The target is a bacterial YCII-related domain-containing protein.

Target sequence: MFIINLTYQKNLTEVEKHLEAHIQFLDTYYASGYFIASGRKNPRTGGIILAKAADLAEIERIISEDPFKINEIANYDIIEFCPTKSSKAFEKVLK

Starting minibinder: SEEEDEEIDEMFQRMLRLLDRMAEIYEKRGNRRGYRILRRLFYRVARIAIARLRRIYGPKFYSR

A model of the two together, with the target as the first chain:
């Protein structure tokens, strides 16, 4: 599993110019099952995407399509982890 | 029914992942035309799946 940590590199005015396109990108990868959940960080310095993929190369390919990546709106820090414990409800997501 | 909707969701996920994998194979082989065709199909299917999810679950389920 992967945590994708987006940190804005431009002011919120620039972020909002690309937000609709970014949401469409998220919806595409929610529909495919790659993206599990996402949300804004608090404070609003960026966002987090929780994803399932075969490997890091797949995540990097997907990210390359993000309008926030293409337009240099955000920096991406990717953390892979192996879930060894989870709540009962979350187990279906992991399998 | 709710069970049928979940089954269709899984079918769309499988279809999109297969198209994604086929496009990757064509890209690795240098078949640019095949790659472009499969990527267009991927996004076309994704658009249908997204529209369906928004209709059934509404904005409350989908992230903004």
């Amino acid at each position: 599993m992967f945590i994708i940590n987006l940190t804005y590199q431009k002011n919120l005015t620039e972020v909002e110019k690309h937000l609709e396109a970014h949401i469409q990108f998220l919806d595409t990868y929610y529909a495919s099952g790659y993206f599990i959940a996402s949300g804004r960080k608090n404070p609003r310095t960026g966002g987090i995407i929780l994803a399932k993929a075969a490997d890091l190369a797949e995540i990097e390919r997907i990210i390359s399509e993000d309008p926030f990546k293409i337009n240099e709106i955000a920096n991406y820090d990717i953390i892979e982890f192996c879930p060894t414990k989870s709540s009962k409800a979350f187990e279906k997501v992991l399998k | 029914s709710e069970e049928e909707d979940e089954e269709i969701d899984e079918m769309f996920q499988r279809m999109l992942r297969l198209l994604d994998r086929m496009a990757e194979i064509y890209e690795k082989r240098g078949n640019r035309r095949g790659y472009r065709i499969l990527r267009r199909l991927f996004y076309r299917v994704a658009r249908i799946a997204i529209a369906r999810l928004r209709r059934i679950y509404g904005p409350k389920f989908y992230s903004r």

All structures and outcomes here come from computational prediction and assessment of the binding interface, not from measurement.

The first binder mutant is p.Gln13Tyr/p.Arg39Gln/p.Tyr43Asp. Binder Gln13 rests against target Ser32 and Gly33, Arg39 hydrogen-bonds to target Tyr29 and forms a salt bridge with Glu65, and Tyr43 touches target Thr28 and hydrogen-bonds to Glu65. Predicted affinity decreases sharply, so the starting design remains the current lead. No reliable binding mode emerges, and no single substitution can be blamed.

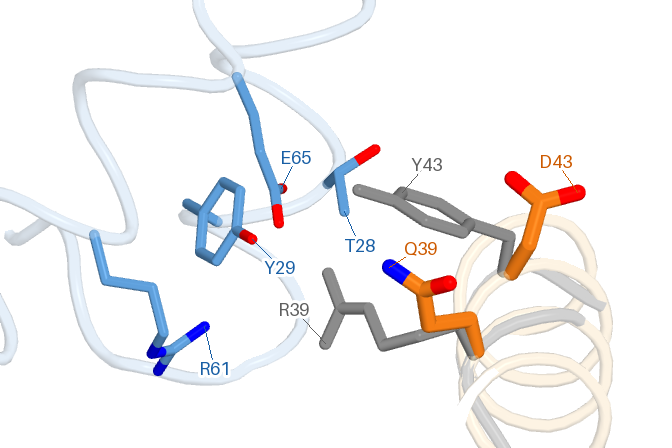
Binder p.Arg39Gln/p.Tyr43Asp overlaid on the lead's pose, with old side chains in gray, new ones in orange, and target Thr28, Tyr29, Arg61 and Glu65 in blue. In every panel, a dashed line is a polar contact in that particular model; the discussion ignores those that don't recur across predictions.

In p.Gly34Leu/p.Tyr43His/p.Leu53Arg, binder Tyr43 changes alongside Gly34, which has no stable contact, and Leu53, which touches target Ala31. Predicted affinity is essentially unchanged. Binder Leu34 and Arg53 make no lasting contact, but His43 keeps the hydrogen bond to target Glu65, suggesting that a smaller polar ring can stand in for tyrosine.

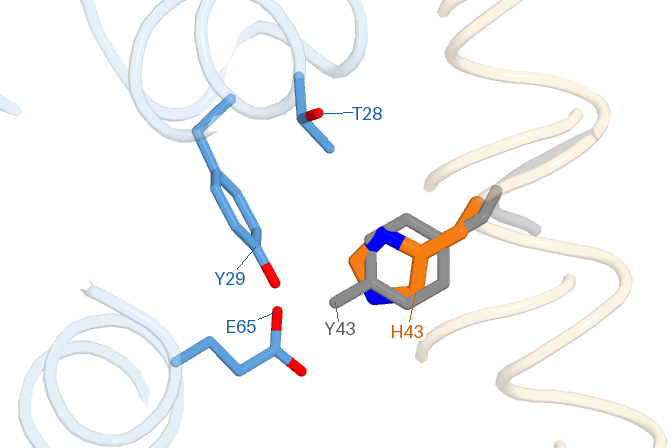
Binder p.Tyr43His with target Thr28, Tyr29 and Glu65.

The substitution p.Ser63Phe replaces a binder loop residue that grazes target Ile23 and Asp27. The mutant matches the current lead in silico. The phenylalanine finds no steady partner, so its added hydrophobic surface probably goes unused.

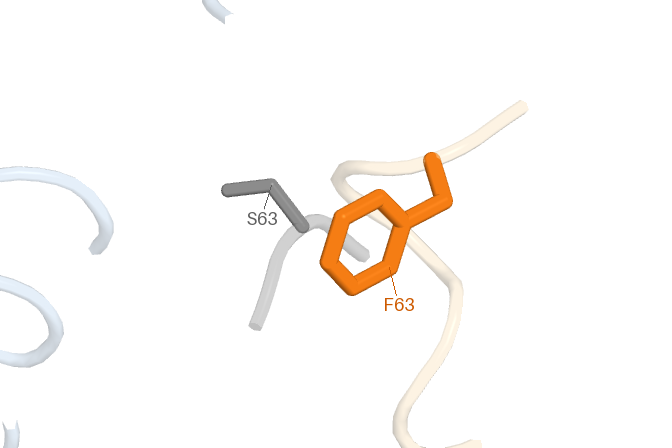
Binder p.Ser63Phe, with the old binder overlaid on the new pose.

Mutant p.Gln13Arg/p.Asp20Asn/p.Tyr43His revisits two binder positions and adds Asp20, which hydrogen-bonds to target Tyr34 and pairs with Arg61 but lies near the like-charged Glu58. Predicted affinity holds steady. Binder Arg13 keeps glutamine's contacts, Asn20 hydrogen-bonds to target Tyr34 and Glu58, and binder Glu24 now pairs with target Arg61. Reduced repulsion may be offset by looser contact at binder His43.

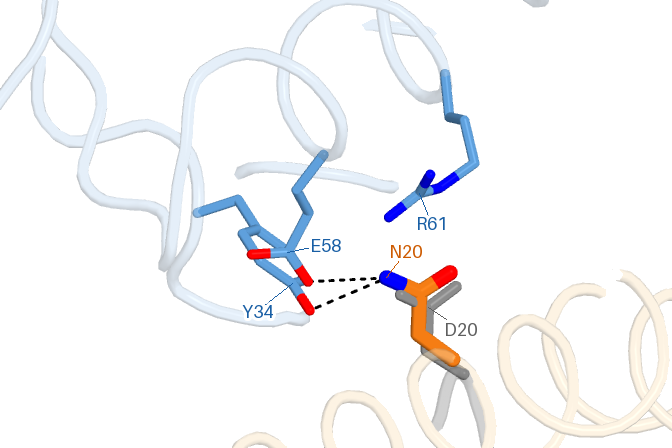
Binder p.Asp20Asn with target Tyr34, Glu58 and Arg61.

With p.Asp20Glu/p.Tyr43Leu/p.Tyr62Arg, the substitutions extend to binder Tyr62, a loop residue lying against target Asp27 and Tyr30. This mutant underperforms in silico, and its placement is uncertain. Leucine cannot hydrogen-bond to target Glu65 through its side chain, which is one possible cause among several.

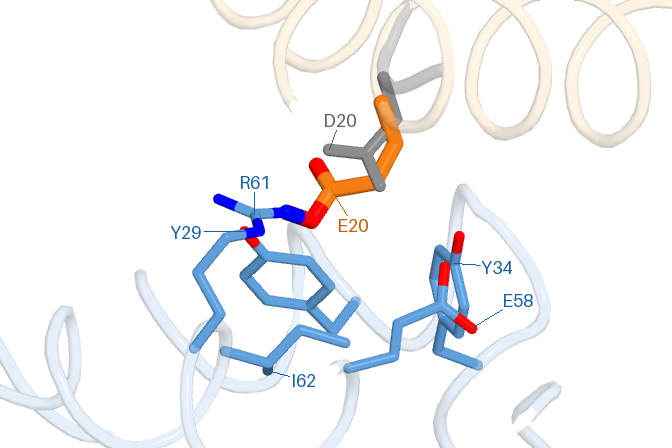
Binder p.Asp20Glu with target Tyr29, Tyr34, Glu58, Arg61 and Ile62.

On its own, p.Tyr62Arg removes the same ring from target Asp27 and Tyr30. There is little change in predicted affinity. The arginine forms salt bridges with target Glu20 and Asp27, while binder Phe61 takes over the ring's contacts. The previous loss therefore probably involves binder position 20 or 43.

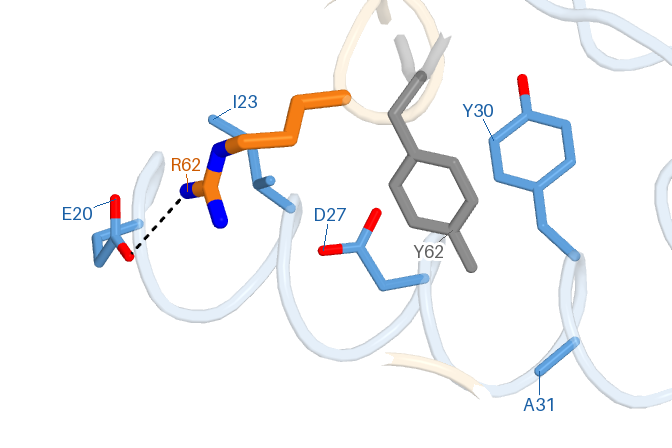
Binder p.Tyr62Arg with target Glu20, Asp27 and Tyr30.

Mutant p.Arg39Gln isolates the binder arginine that bonds to target Tyr29 and Glu65 and sits near target Arg61. It underperforms the current lead by a wide margin in silico and has no dependable docked structure. This substitution could account for the first mutant's result, although it is unclear whether the cause is losing those bonds in this design or introducing glutamine.

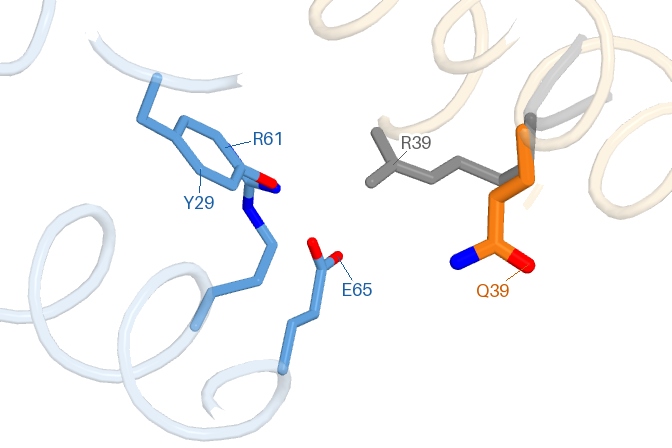
Binder p.Arg39Gln overlaid on the lead's pose, with target Tyr29, Arg61 and Glu65.

Next is p.Arg17Thr/p.Arg54Asn/p.Arg64Phe. Binder Arg17 touches target Tyr34 and hydrogen-bonds to the Ser32 backbone, Arg54 pairs with target Asp27, and Arg64 has no regular partner. Predicted affinity stays level. Both polar links disappear, while binder Phe64 settles against a patch including target His22, Leu26 and Ile49 and makes a backbone hydrogen bond to target Tyr8. The gains and losses may cancel.

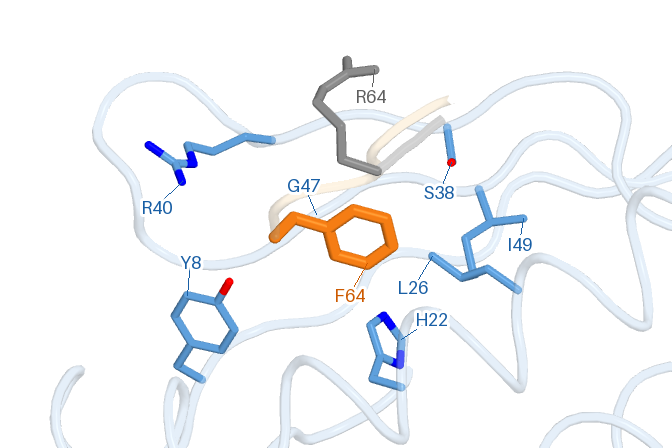
Binder p.Arg64Phe, with the old binder overlaid on the new pose, beside target Tyr8, His22, Leu26, Arg40 and Ile49.

In p.Asp20Tyr/p.Ala46Leu/p.Arg64Tyr, bulky side chains replace binder Asp20 beside target Tyr34 and Arg61, binder Ala46, which brushes target Thr28, and the binder's unengaged Arg64. Predicted affinity decreases. Crowding at binder position 20 or 46 is conceivable, but the modelled complex is too uncertain to show it.

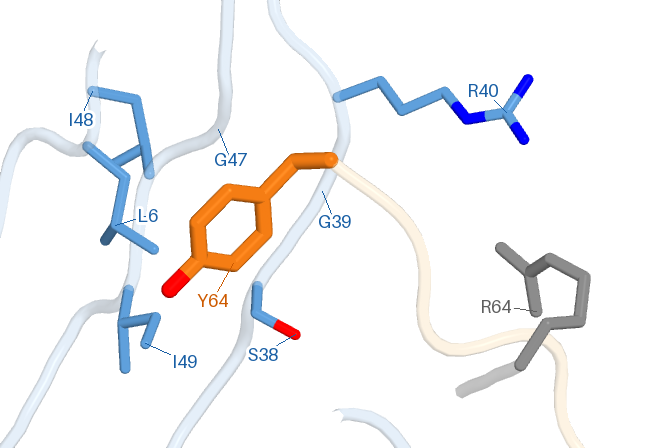
Binder p.Arg64Tyr overlaid on the lead's pose, with target Leu6, Ser38, Arg40 and Ile49.

Mutant p.Leu16Arg/p.Asp20Glu/p.Arg64Asn alters two of those positions plus binder Leu16, which sits against target Ala31 and Ser32. A large decrease in predicted affinity follows, with no well-defined binding mode. Arginine may be poorly suited to this small uncharged patch, though p.Asp20Glu also appears in an earlier loss.

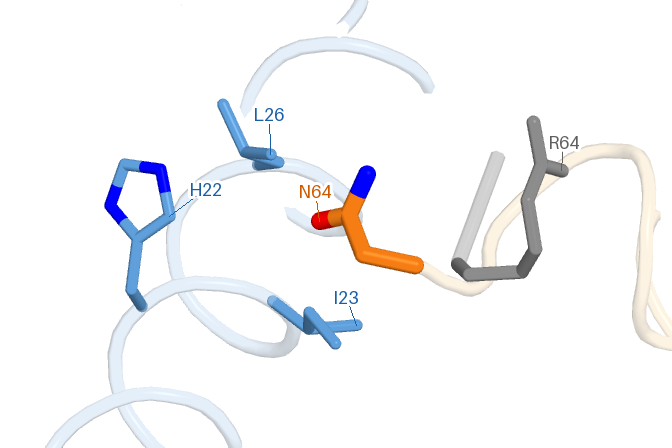
Binder p.Arg64Asn overlaid on the lead's pose, with target His22, Ile23 and Leu26.

The single substitution p.Leu16Thr shortens the side chain facing target Ala31 and Ser32. It underperforms in silico. Threonine reaches only Ser32, and binder Ile50 replaces Leu53 against target Ala31. Leucine's longer nonpolar side chain probably fills the space better, and it is also more favorable in a helix.

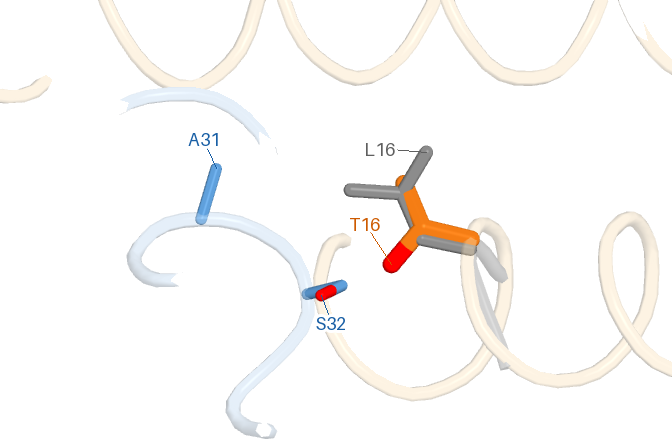
Binder p.Leu16Thr with target Ala31 and Ser32.

On the binder's second helix, p.Ile50Tyr replaces a residue in contact with target Asp27. Predicted affinity decreases, and the binder cannot be placed with confidence. The ring may be too large for a space that accommodates isoleucine.

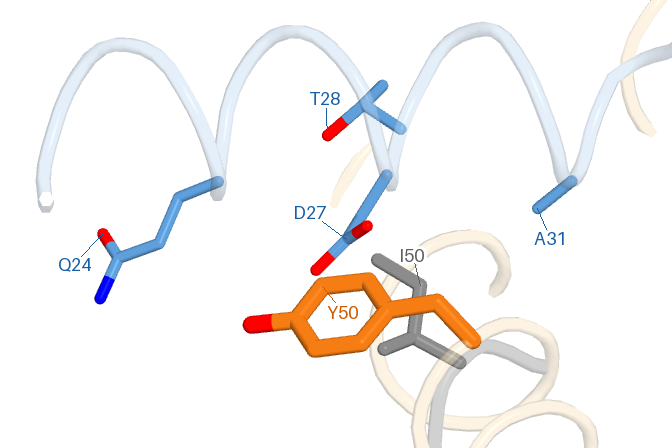
Binder p.Ile50Tyr with target Gln24, Asp27, Thr28 and Ala31.

Mutant p.Arg17Gln/p.Asp20His/p.Phe61Trp changes both binder residues that touch target Tyr34, along with binder Phe61, which has no steady contact in the current lead. It outperforms that design in silico, and all three substitutions are carried forward. Binder Gln17 preserves arginine's contacts, His20 nestles against target Tyr29, Tyr34 and Ile62, and Trp61 covers target Asp27, Tyr30 and Ala31. Broader ring packing and less repulsion from target Glu58 plausibly help, but their contributions cannot be separated.

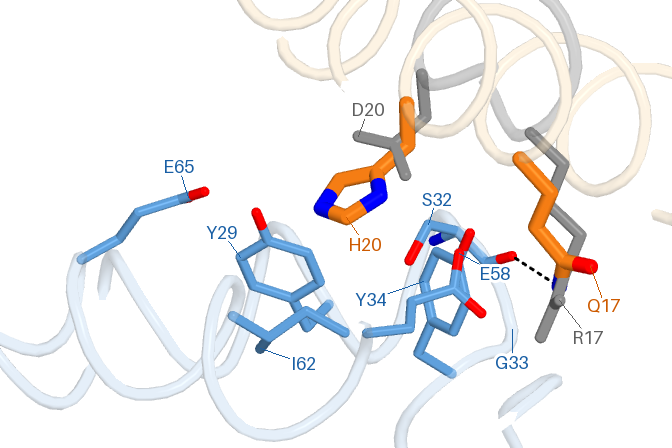
Binder p.Arg17Gln/p.Asp20His with target Tyr29, Ser32, Tyr34, Glu58 and Ile62.

In this background, p.Gln13Lys adds a positive charge where glutamine meets target Ser32 and Gly33. The mutant performs on a par with the current lead in silico and is not kept. Lysine makes the same contacts, apparently without a partner for its charge.

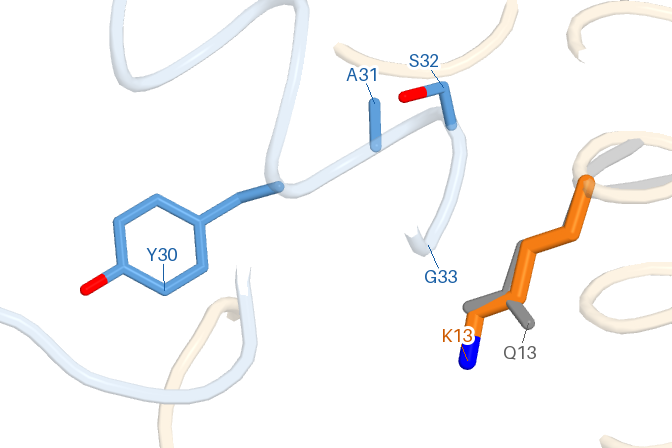
Binder p.Gln13Lys with target Tyr30, Ala31, Ser32 and Gly33.

Taken alone, p.Tyr43His replaces the binder tyrosine that touches target Thr28 and hydrogen-bonds to Glu65. Predicted affinity hardly moves, and the current lead stays. Histidine only skims both residues, suggesting that tyrosine's close fit is dispensable.

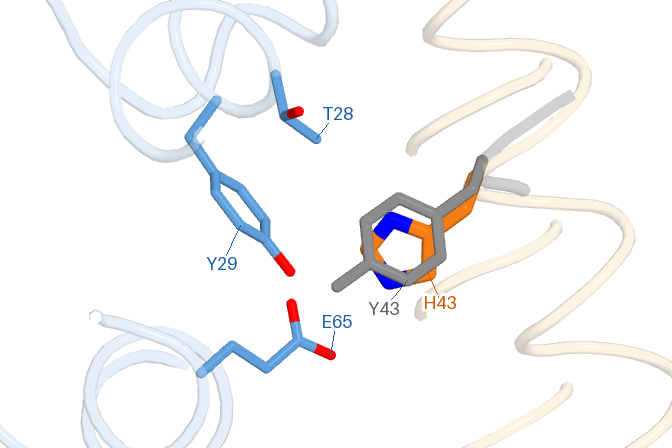
Binder p.Tyr43His beside target Thr28, Tyr29 and Glu65.

Mutant p.Phe42Gly/p.Leu53Phe/p.Tyr62Asn affects three binder packing residues: Phe42 against target Thr28 and Tyr29, Leu53 against target Ala31, and Tyr62 against target Tyr30. It underperforms severely in silico and yields no trustworthy complex. Removing two aromatic contacts and putting flexible glycine in a helix are plausible causes, though none is isolated.

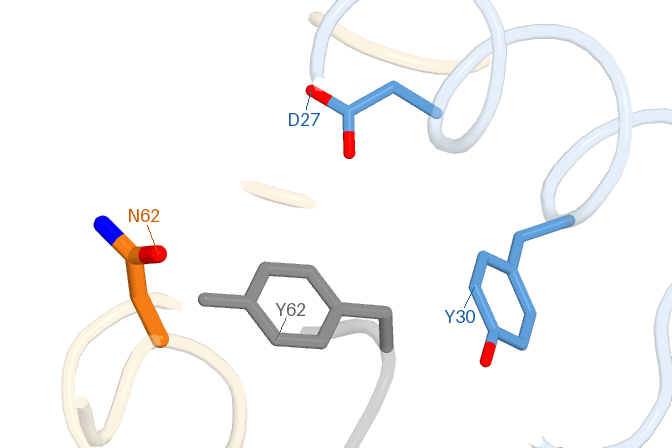
Binder p.Tyr62Asn overlaid on the lead's pose, with target Asp27 and Tyr30.

In p.Leu16Ala/p.His20Leu/p.Tyr43Gln, the outgoing leucine touches target Ser32, the histidine touches target Tyr29, Tyr34 and Ile62, and the tyrosine touches target Thr28 and Glu65. Predicted affinity decreases. Binder Ala16 still reaches target Ser32, but Leu20 misses target Tyr29 and Gln43 loses the hydrogen bond. The cost may come from trimming three side chains at once.

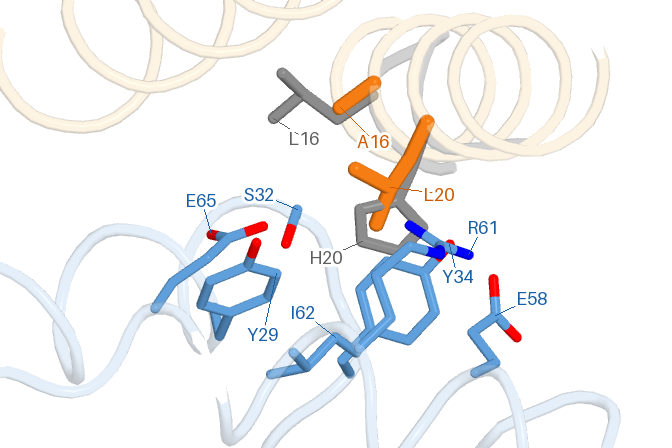
Binder p.Leu16Ala/p.His20Leu with target Tyr29, Ser32, Tyr34 and Ile62.

Mutant p.Gln13Lys/p.Arg39Glu/p.Tyr43His combines two previously tested substitutions with a charge reversal at binder Arg39, the partner of target Tyr29 and Glu65. Predicted affinity increases, and this becomes the current lead. Binder Lys13 keeps its contacts, His43 hydrogen-bonds to target Glu65, and Phe42 gains target Ser32. Yet binder Glu39 loses both of arginine's bonds and sits near the like-charged target Glu65, so the contacts do not explain the gain. Since the other two substitutions are neutral singly, Glu39 or the combination is probably responsible.

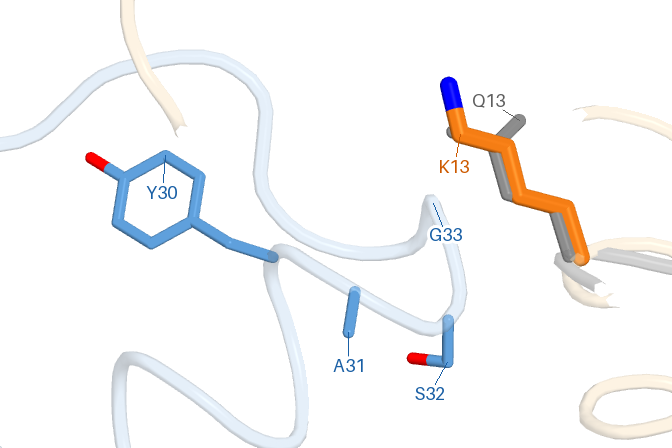
Binder p.Gln13Lys beside target Tyr30, Ala31, Ser32 and Gly33.

The substitution p.Glu24Leu replaces a binder glutamate that forms a salt bridge with target Arg61 but lies near target Asp55 and Glu58. The mutant outperforms the current lead in silico and replaces it. Leucine lies against target Ala57, Glu58 and Arg61. Target Arg61 also gains a hydrogen bond from binder Tyr35 and loses its salt bridge with binder Glu27. Nonpolar packing and relief from repulsion appear to outweigh the lost ion pairs.

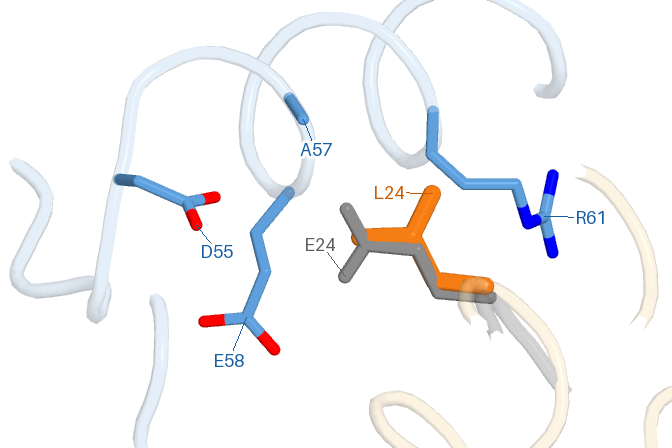
Binder p.Glu24Leu with target Asp55, Ala57, Glu58 and Arg61.

The best design overall is p.Gln13Lys/p.Arg17Gln/p.Asp20His/p.Glu24Leu/p.Arg39Glu/p.Tyr43His/p.Phe61Trp. It far outperforms the starting design in silico, and its interface is predicted with confidence.

Final sequence: SEEEDEEIDEMFKRMLQLLHRMALIYEKRGNRRGYRILERLFHRVARIAIARLRRIYGPKWYSR

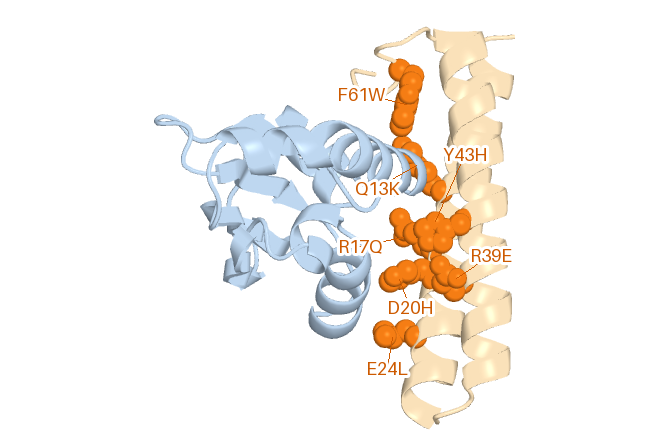
The whole final complex, with the target in pale blue, the binder in pale orange and side chains that differ from the start as orange spheres.

The predictions favor a binder that covers target residues 27–34 and the helix spanning target Ala57 to Glu65 with largely uncharged side chains. On the binder's first helix, they favor leucine at 16 against target Ser32, histidine at 20 to pack and hydrogen-bond with target Tyr34 and Glu58, and leucine at 24 against target Ala57 and Arg61. Glutamine or arginine at binder position 17 reaches the target backbone, binder Arg21 pairs with target Asp55, and binder position 13 accepts glutamine, lysine or arginine.

On the second helix and the following loop, the favored design places binder Phe42 against target Thr28 and Tyr29, with aliphatic Ile50 and Leu53 and aromatic Trp61 and Tyr62 around target Asp27, Tyr30 and Ala31. Binder position 43 does best with a polar ring, either tyrosine or histidine, facing target Glu65. Binder Arg54 adds a salt bridge to target Asp27, although it, Leu53 and Tyr62 can each be replaced without predicted cost in mutants that gain other contacts.

The predictions disfavor threonine at binder position 16, tyrosine at 50 and glutamate at 24, beside the target's acidic Asp55 and Glu58. Glutamate at binder position 20 and glycine at 42 are also suspect, but are tested only in combinations. Binder position 39 follows no simple charge rule: glutamine sharply decreases predicted affinity in the starting design, while glutamate is part of the best one.